User: The target is the Bacteroidota ribosomal protein RSM22, or possibly one domain of it, and the starting design is a 67-residue minibinder.

Target: MNTQLKTIKSEIESYAQSTNLSELQVLDKLKAYYFNKNVNENLKLYRKGKKKVSDITKDLKISPRKFYAILEKKNIKHTKYNKTKPEPETDTASEQD

Starting design: SNEFDKPIVKLVPRLKRIAYRFIERAVKSGGSKKKIRKIIRQFKELLGDPGEEIAKEVLEEYKEENQ

Modelled complex:
Amino acid sequence: MNTQLKTIKSEIESYAQSTNLSELQVLDKLKAYYFNKNVNENLKLYRKGKKKVSDITKDLKISPRKFYAILEKKNIKHTKYNKTKPEPETDTASEQD
Amino acid sequence: SNEFDKPIVKLVPRLKRIAYRFIERAVKSGGSKKKIRKIIRQFKELLGDPGEEIAKEVLEEYKEENQ
Repeated sequence: MNTQLKTIKSEIESYAQSTNLSELQVLDKLKAYYFNKNVNENLKLYRKGKKKVSDITKDLKISPRKFYAILEKKNIKHTKYNKTKPEPETDTASEQD
Repeated sequence: SNEFDKPIVKLVPRLKRIAYRFIERAVKSGGSKKKIRKIIRQFKELLGDPGEEIAKEVLEEYKEENQ
């Protein structure tokens, strides 16, 4: 293991020891931290209609069902993607499905 | 910090300082994009996708500070 890898590894080991966690638990928490951060960034775009669900789920590597579960947990209402051509379906939206 | 990552919030700045030091050394030693990609790969190897993201974030911070 080279010097740079040893430095990174030593930092993880030191942190795990000081917090009474295993290295795997530290890595899992780091993964969860960045997943949540990326979810929040994508939700900002979603709520503004600037990013569609298919792009969000691809970037987060989750299913659409998981994404809608996240919206439900956070009490975020479904928002339609705003493209250059608006398609308001106020009179027939429920019948089109 | 939020409730899922309270213990980890102190680790992220420490890892960022390490990444910054590695990137700075690579740039100042006649650094190439190849050396920078190696640093990013090393963070990803040990820390997974979060490590890659940390290193990329630090690279952008370094570029903004040293334009």

How does the binder sit?

Model: Its three helices cover a largely nonpolar patch including target Ile8, Ile12, Leu30, Tyr33 and Tyr34, with salt bridges to target Glu11, Lys37 and Lys61. All structures and binding outcomes here are computed, not measured. Each trial is compared with the reference, the best design so far.

User: What do V12T, L15Y and I54L do?

Model: Binder Val12 touches target Tyr33, binder Leu15 target Glu11 and Ile12, and binder Ile54 target Leu30 and Tyr34. The trio comes out far behind in the prediction. The pose shifts, with the new tyrosine reaching target Val26 and Leu30, and the hydrogen bond to target Tyr15 disappears. The ring may need more room than the original pose offers.

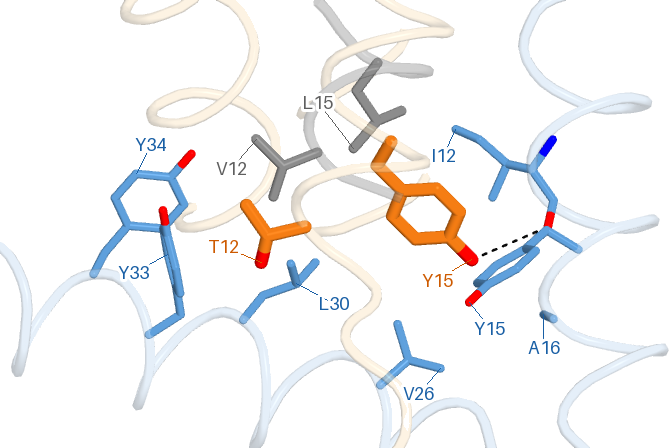
L15Y and V12T near target Ile12, Leu30 and Tyr33, with old side chains gray, new ones orange and target residues blue. These views use one predicted model apiece and draw its polar contacts as dashes; the text counts only contacts that most of the models share.

User: And L15Y alone, changing that leucine against target Glu11 and Ile12?

Model: Predicted affinity decreases sharply. No reliable pose emerges, so this replacement is damaging by itself, probably because tyrosine is too bulky or polar here.

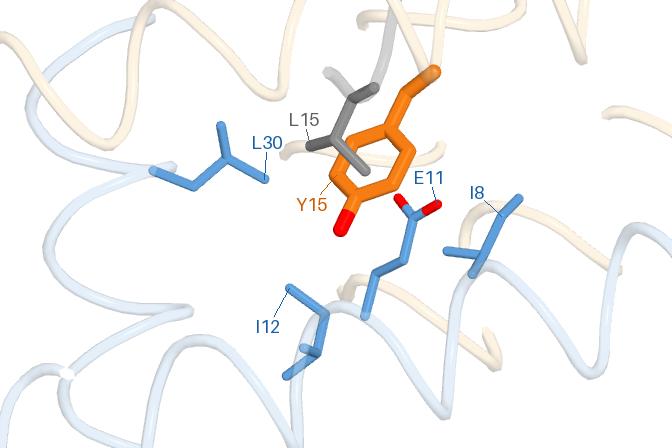
L15Y beside target Ile8, Glu11, Ile12 and Leu30.

User: What about L11Q, F43Y and P50F?

Model: Binder Leu11 rests on target Ile12 and Tyr15, binder Phe43 on target Ile8, and binder Pro50 on target Leu30, Lys31 and Tyr34. This design comes out far behind in the prediction, with its placement uncertain. Added polarity or bulk could be responsible, but the effects cannot be separated.

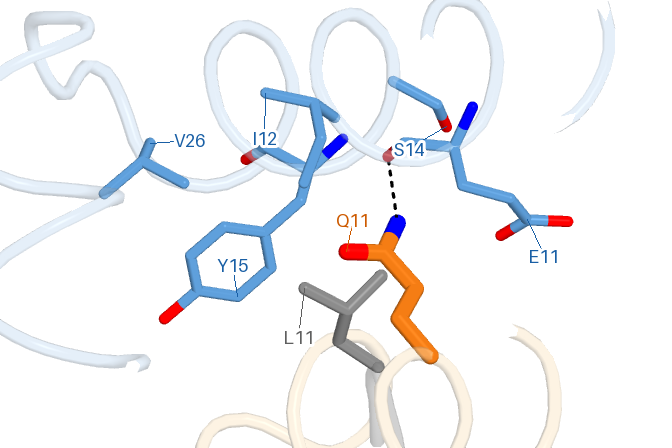
L11Q near target Ile12, Tyr15 and Val26.

User: How does F22W fare?

Model: Binder Phe22 lies against target Gln4, Thr7 and Ile8. With tryptophan, predicted affinity decreases. The new ring hydrogen-bonds to target Gln4 but loses the other partners, and binder Gln42 loses its bond to target Asn2. With these neighbors, the larger ring seems to fit less well.

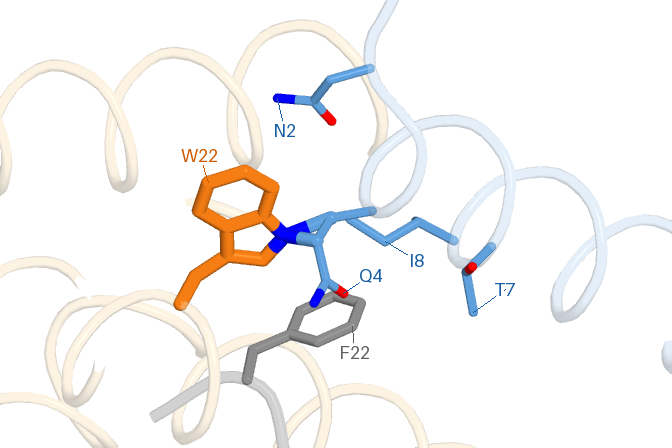
F22W beside target Asn2, Gln4, Thr7 and Ile8.

User: What happens with E53Q?

Model: Binder Glu53 touches target Tyr34, hydrogen-bonds to target Asn38 and forms a salt bridge with target Lys37, close to target Glu41. Glutamine comes out ahead in the prediction and is carried into the reference. It keeps the Tyr34 and Asn38 contacts, and relief from Glu41's like charge plausibly outweighs the lost salt bridge.

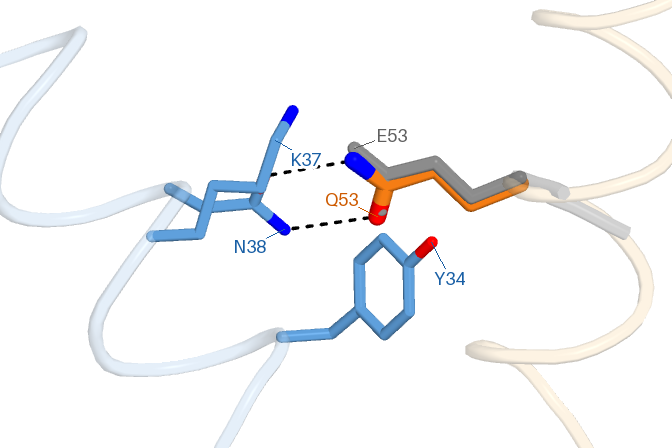
E53Q beside target Tyr34, Lys37 and Asn38.

User: What about I8F, L11I and R14I?

Model: Binder Ile8 sits among target Tyr15, Lys29, Leu30 and Tyr33. Binder Leu11 touches target Ile12 and Tyr15, while binder Arg14 pairs with target Glu11. Predicted affinity decreases greatly. Phenylalanine keeps the old partners, but the salt bridge and position 11's contact with target Ile12 vanish, and either loss may matter.

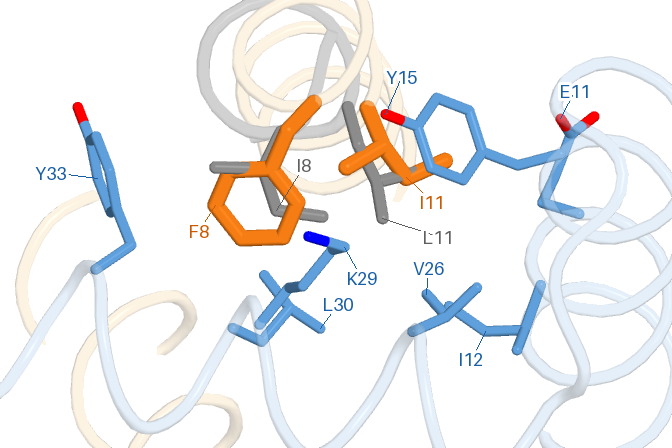
I8F and L11I near target Ile12, Tyr15, Leu30 and Tyr33.

User: And I8M, at that site among target Tyr15, Lys29, Leu30 and Tyr33?

Model: It comes out about level in the prediction, so the reference stands. Methionine loses a backbone hydrogen bond to target Tyr15 but packs against the same residues, suggesting that a flexible nonpolar chain serves equally well.

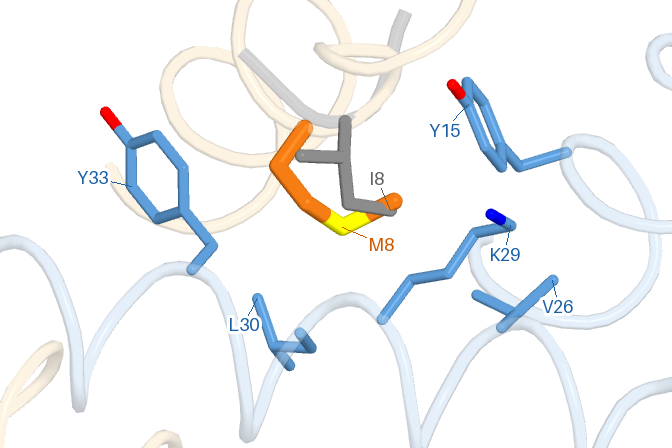
I8M among target Tyr15, Lys29, Leu30 and Tyr33.

User: How do D5Q, V12I and E57L compare?

Model: Binder Asp5 only grazes target Lys29, binder Val12 now touches target Tyr33 and Tyr34, and binder Glu57 pairs with target Lys37. Together the replacements come out behind in the prediction. Isoleucine also reaches target Leu30, but the other new residues make no lasting contact. The missing salt bridge is a possible cause.

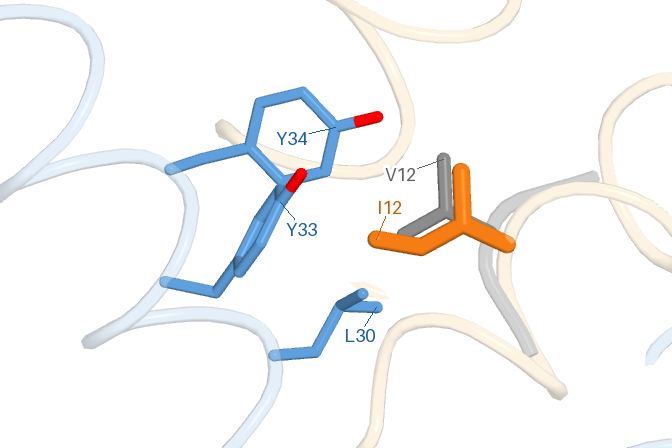
V12I beside target Leu30, Tyr33 and Tyr34.

User: What do Q53I, I54M and E57L do?

Model: Binder Gln53 and Ile54 lie on target Tyr34, with Gln53 bonded to target Asn38 and binder Glu57 to target Lys37. There is a large decrease in predicted affinity. All the new side chains touch Tyr34, yet both polar links are gone. Nonpolar packing seems a poor substitute along this polar edge.

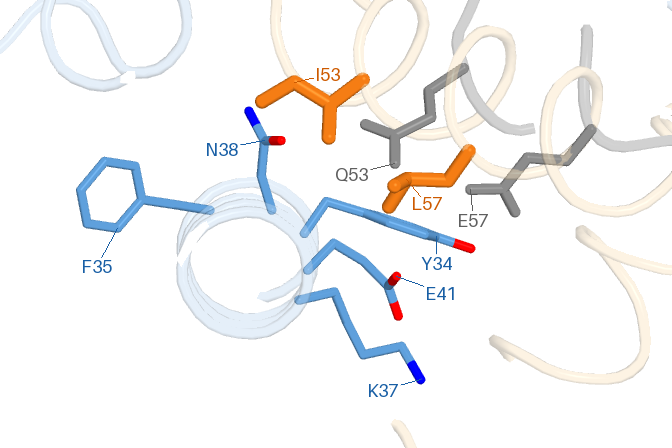
Q53I and E57L near target Tyr34, Lys37, Asn38 and Glu41.

User: And F22L, L47Q and E57L?

Model: Binder Phe22 covers target Gln4, Thr7 and Ile8, binder Leu47 touches target Ile8 and Ile12, and binder Glu57 pairs with target Lys37. The design comes out far behind in the prediction and has no dependable pose. Burying glutamine against isoleucines could be costly, though this trial does not isolate it.

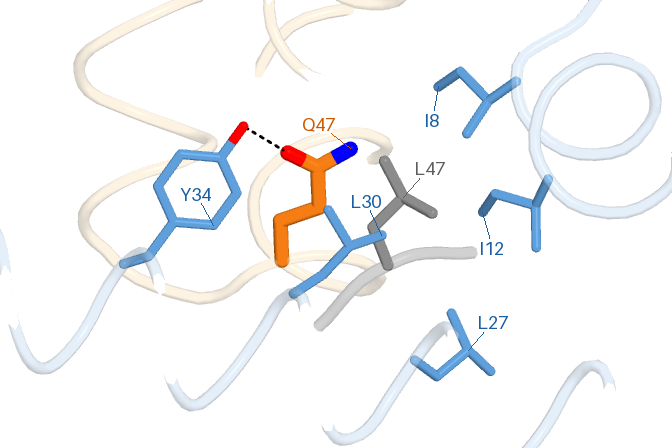
L47Q near target Ile8, Ile12 and Leu30.

User: What about Q53K, where the binder's glutamine meets target Tyr34 and Asn38?

Model: Predicted affinity decreases steeply. Lysine still touches Tyr34 but loses the hydrogen bond to Asn38, and binder Asp49 parts from target Lys61. A positive charge near target Lys37 may add to the cost.

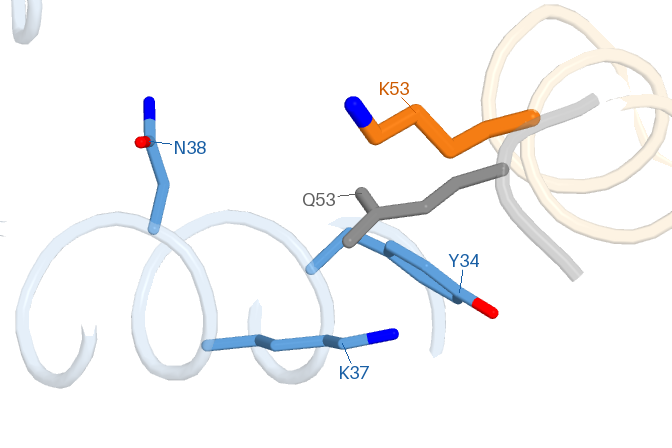
Q53K beside target Tyr34, Lys37 and Asn38.

User: How about P7W, R14H and D49W?

Model: Binder Pro7 contacts target Tyr15, while binder Arg14 and Asp49 form salt bridges with target Glu11 and Lys61, respectively. This combination comes out behind in the prediction. The tryptophans reach new surface, including target Leu21 and Phe35, and histidine hydrogen-bonds to Glu11. That apparently fails to offset the lost salt bridges and lost packing nearby.

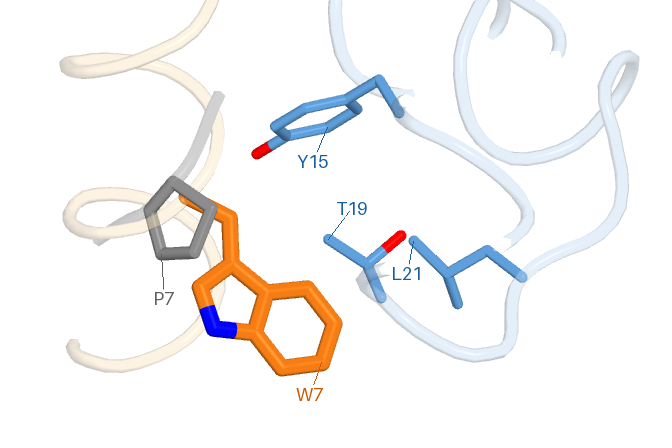
P7W beside target Tyr15, Thr19 and Leu21.

User: What happens with F22W, Q42N and L46I together?

Model: Binder Phe22 touches target Gln4, Thr7 and Ile8. Binder Gln42 hydrogen-bonds to target Asn2 and Gln4, and binder Leu46 rests on target Leu5, Ile8 and Lys9. Predicted affinity increases, and all three replacements join the reference. Tryptophan now keeps phenylalanine's partners, asparagine retains the Gln4 bond, isoleucine keeps leucine's contacts, and binder Glu45 reaches target Leu5. The reshaped neighbors may make room for the ring that was unfavorable alone, but none can take individual credit.

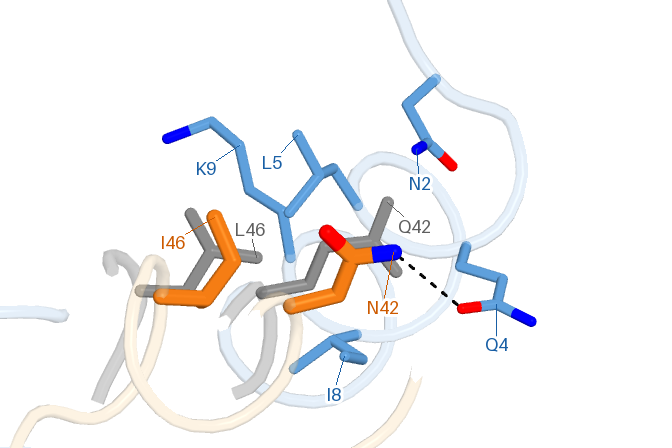
Q42N and L46I near target Gln4, Leu5, Ile8 and Lys9.

User: How does I8M fare in this reference?

Model: Binder Ile8 still touches target Tyr15, Lys29, Leu30 and Tyr33. Predicted affinity is essentially unchanged, and isoleucine stays. Methionine meets the same partners, which likely explains the tie.

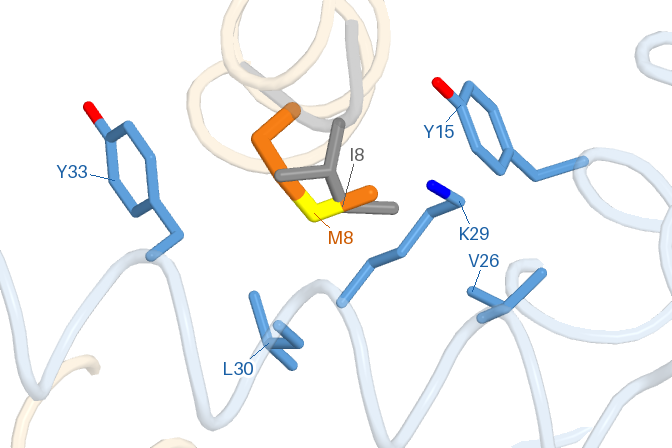
I8M beside target Tyr15, Lys29, Leu30 and Tyr33.

User: And E3P, I8M and I46V?

Model: Binder Glu3 has no stable target contact, binder Ile8 occupies the site just described, and binder Ile46 touches target Leu5, Ile8 and Lys9. The set comes out roughly even in the prediction and is not kept. Proline makes no lasting contact either and the others keep their partners, so valine seems large enough.

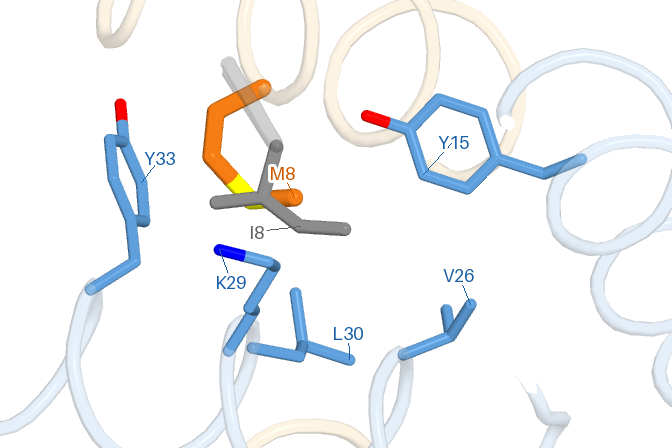
I8M near target Tyr15, Val26, Leu30 and Tyr33.

User: What about E3P, I8M and L11F?

Model: Binder Glu3 and Ile8 sit as before, and binder Leu11 touches target Ile12 and Tyr15. Predicted affinity holds about steady, leaving the reference in place. Phenylalanine adds contacts with target Glu11 and Val26, while methionine keeps its packing and hydrogen-bonds through the backbone to target Tyr15. The contacts do not explain why nothing is gained.

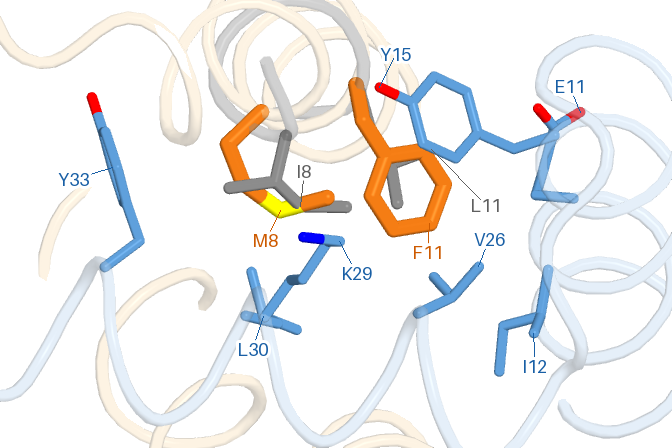
I8M and L11F near target Ile12, Tyr15, Val26 and Tyr33.

User: Which design is best overall?

Model: The one carrying F22W, Q42N, L46I and E53Q, which comes out far ahead of the start in the prediction, with a confidently modelled interface.

Final design: SNEFDKPIVKLVPRLKRIAYRWIERAVKSGGSKKKIRKIIRNFKEILGDPGEQIAKEVLEEYKEENQ

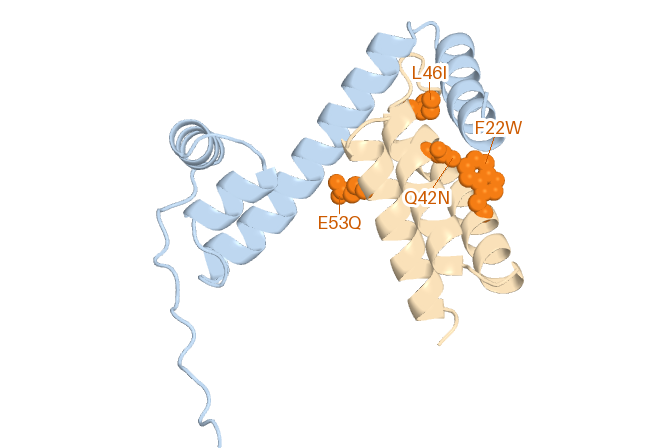
The whole final complex, with the target pale blue, the binder pale orange and side chains that differ from the start as orange spheres.

User: What does this target want from a binder?

Model: The predictions favor nonpolar side chains at binder positions 8, 11, 12, 43, 46, 47, 50 and 54, covering the patch from target Leu5, Ile8 and Ile12 across to Tyr15, Leu30, Tyr33 and Tyr34. Binder position 8 accepts isoleucine or methionine, and position 22 suits an aromatic ring, with tryptophan favored only alongside binder Asn42 and Ile46.

At the edges, they favor neutral amides: binder Asn42 for target Gln4 and binder Gln53 for target Asn38. They also favor keeping binder Arg14, Asp49 and Glu57 paired with target Glu11, Lys61 and Lys37, although those positions change only in combinations.

They disfavor tyrosine in place of binder Leu15 and lysine at binder position 53. Less certainly, they argue against polar groups in the nonpolar patch and against trading the edge's polar links for extra packing.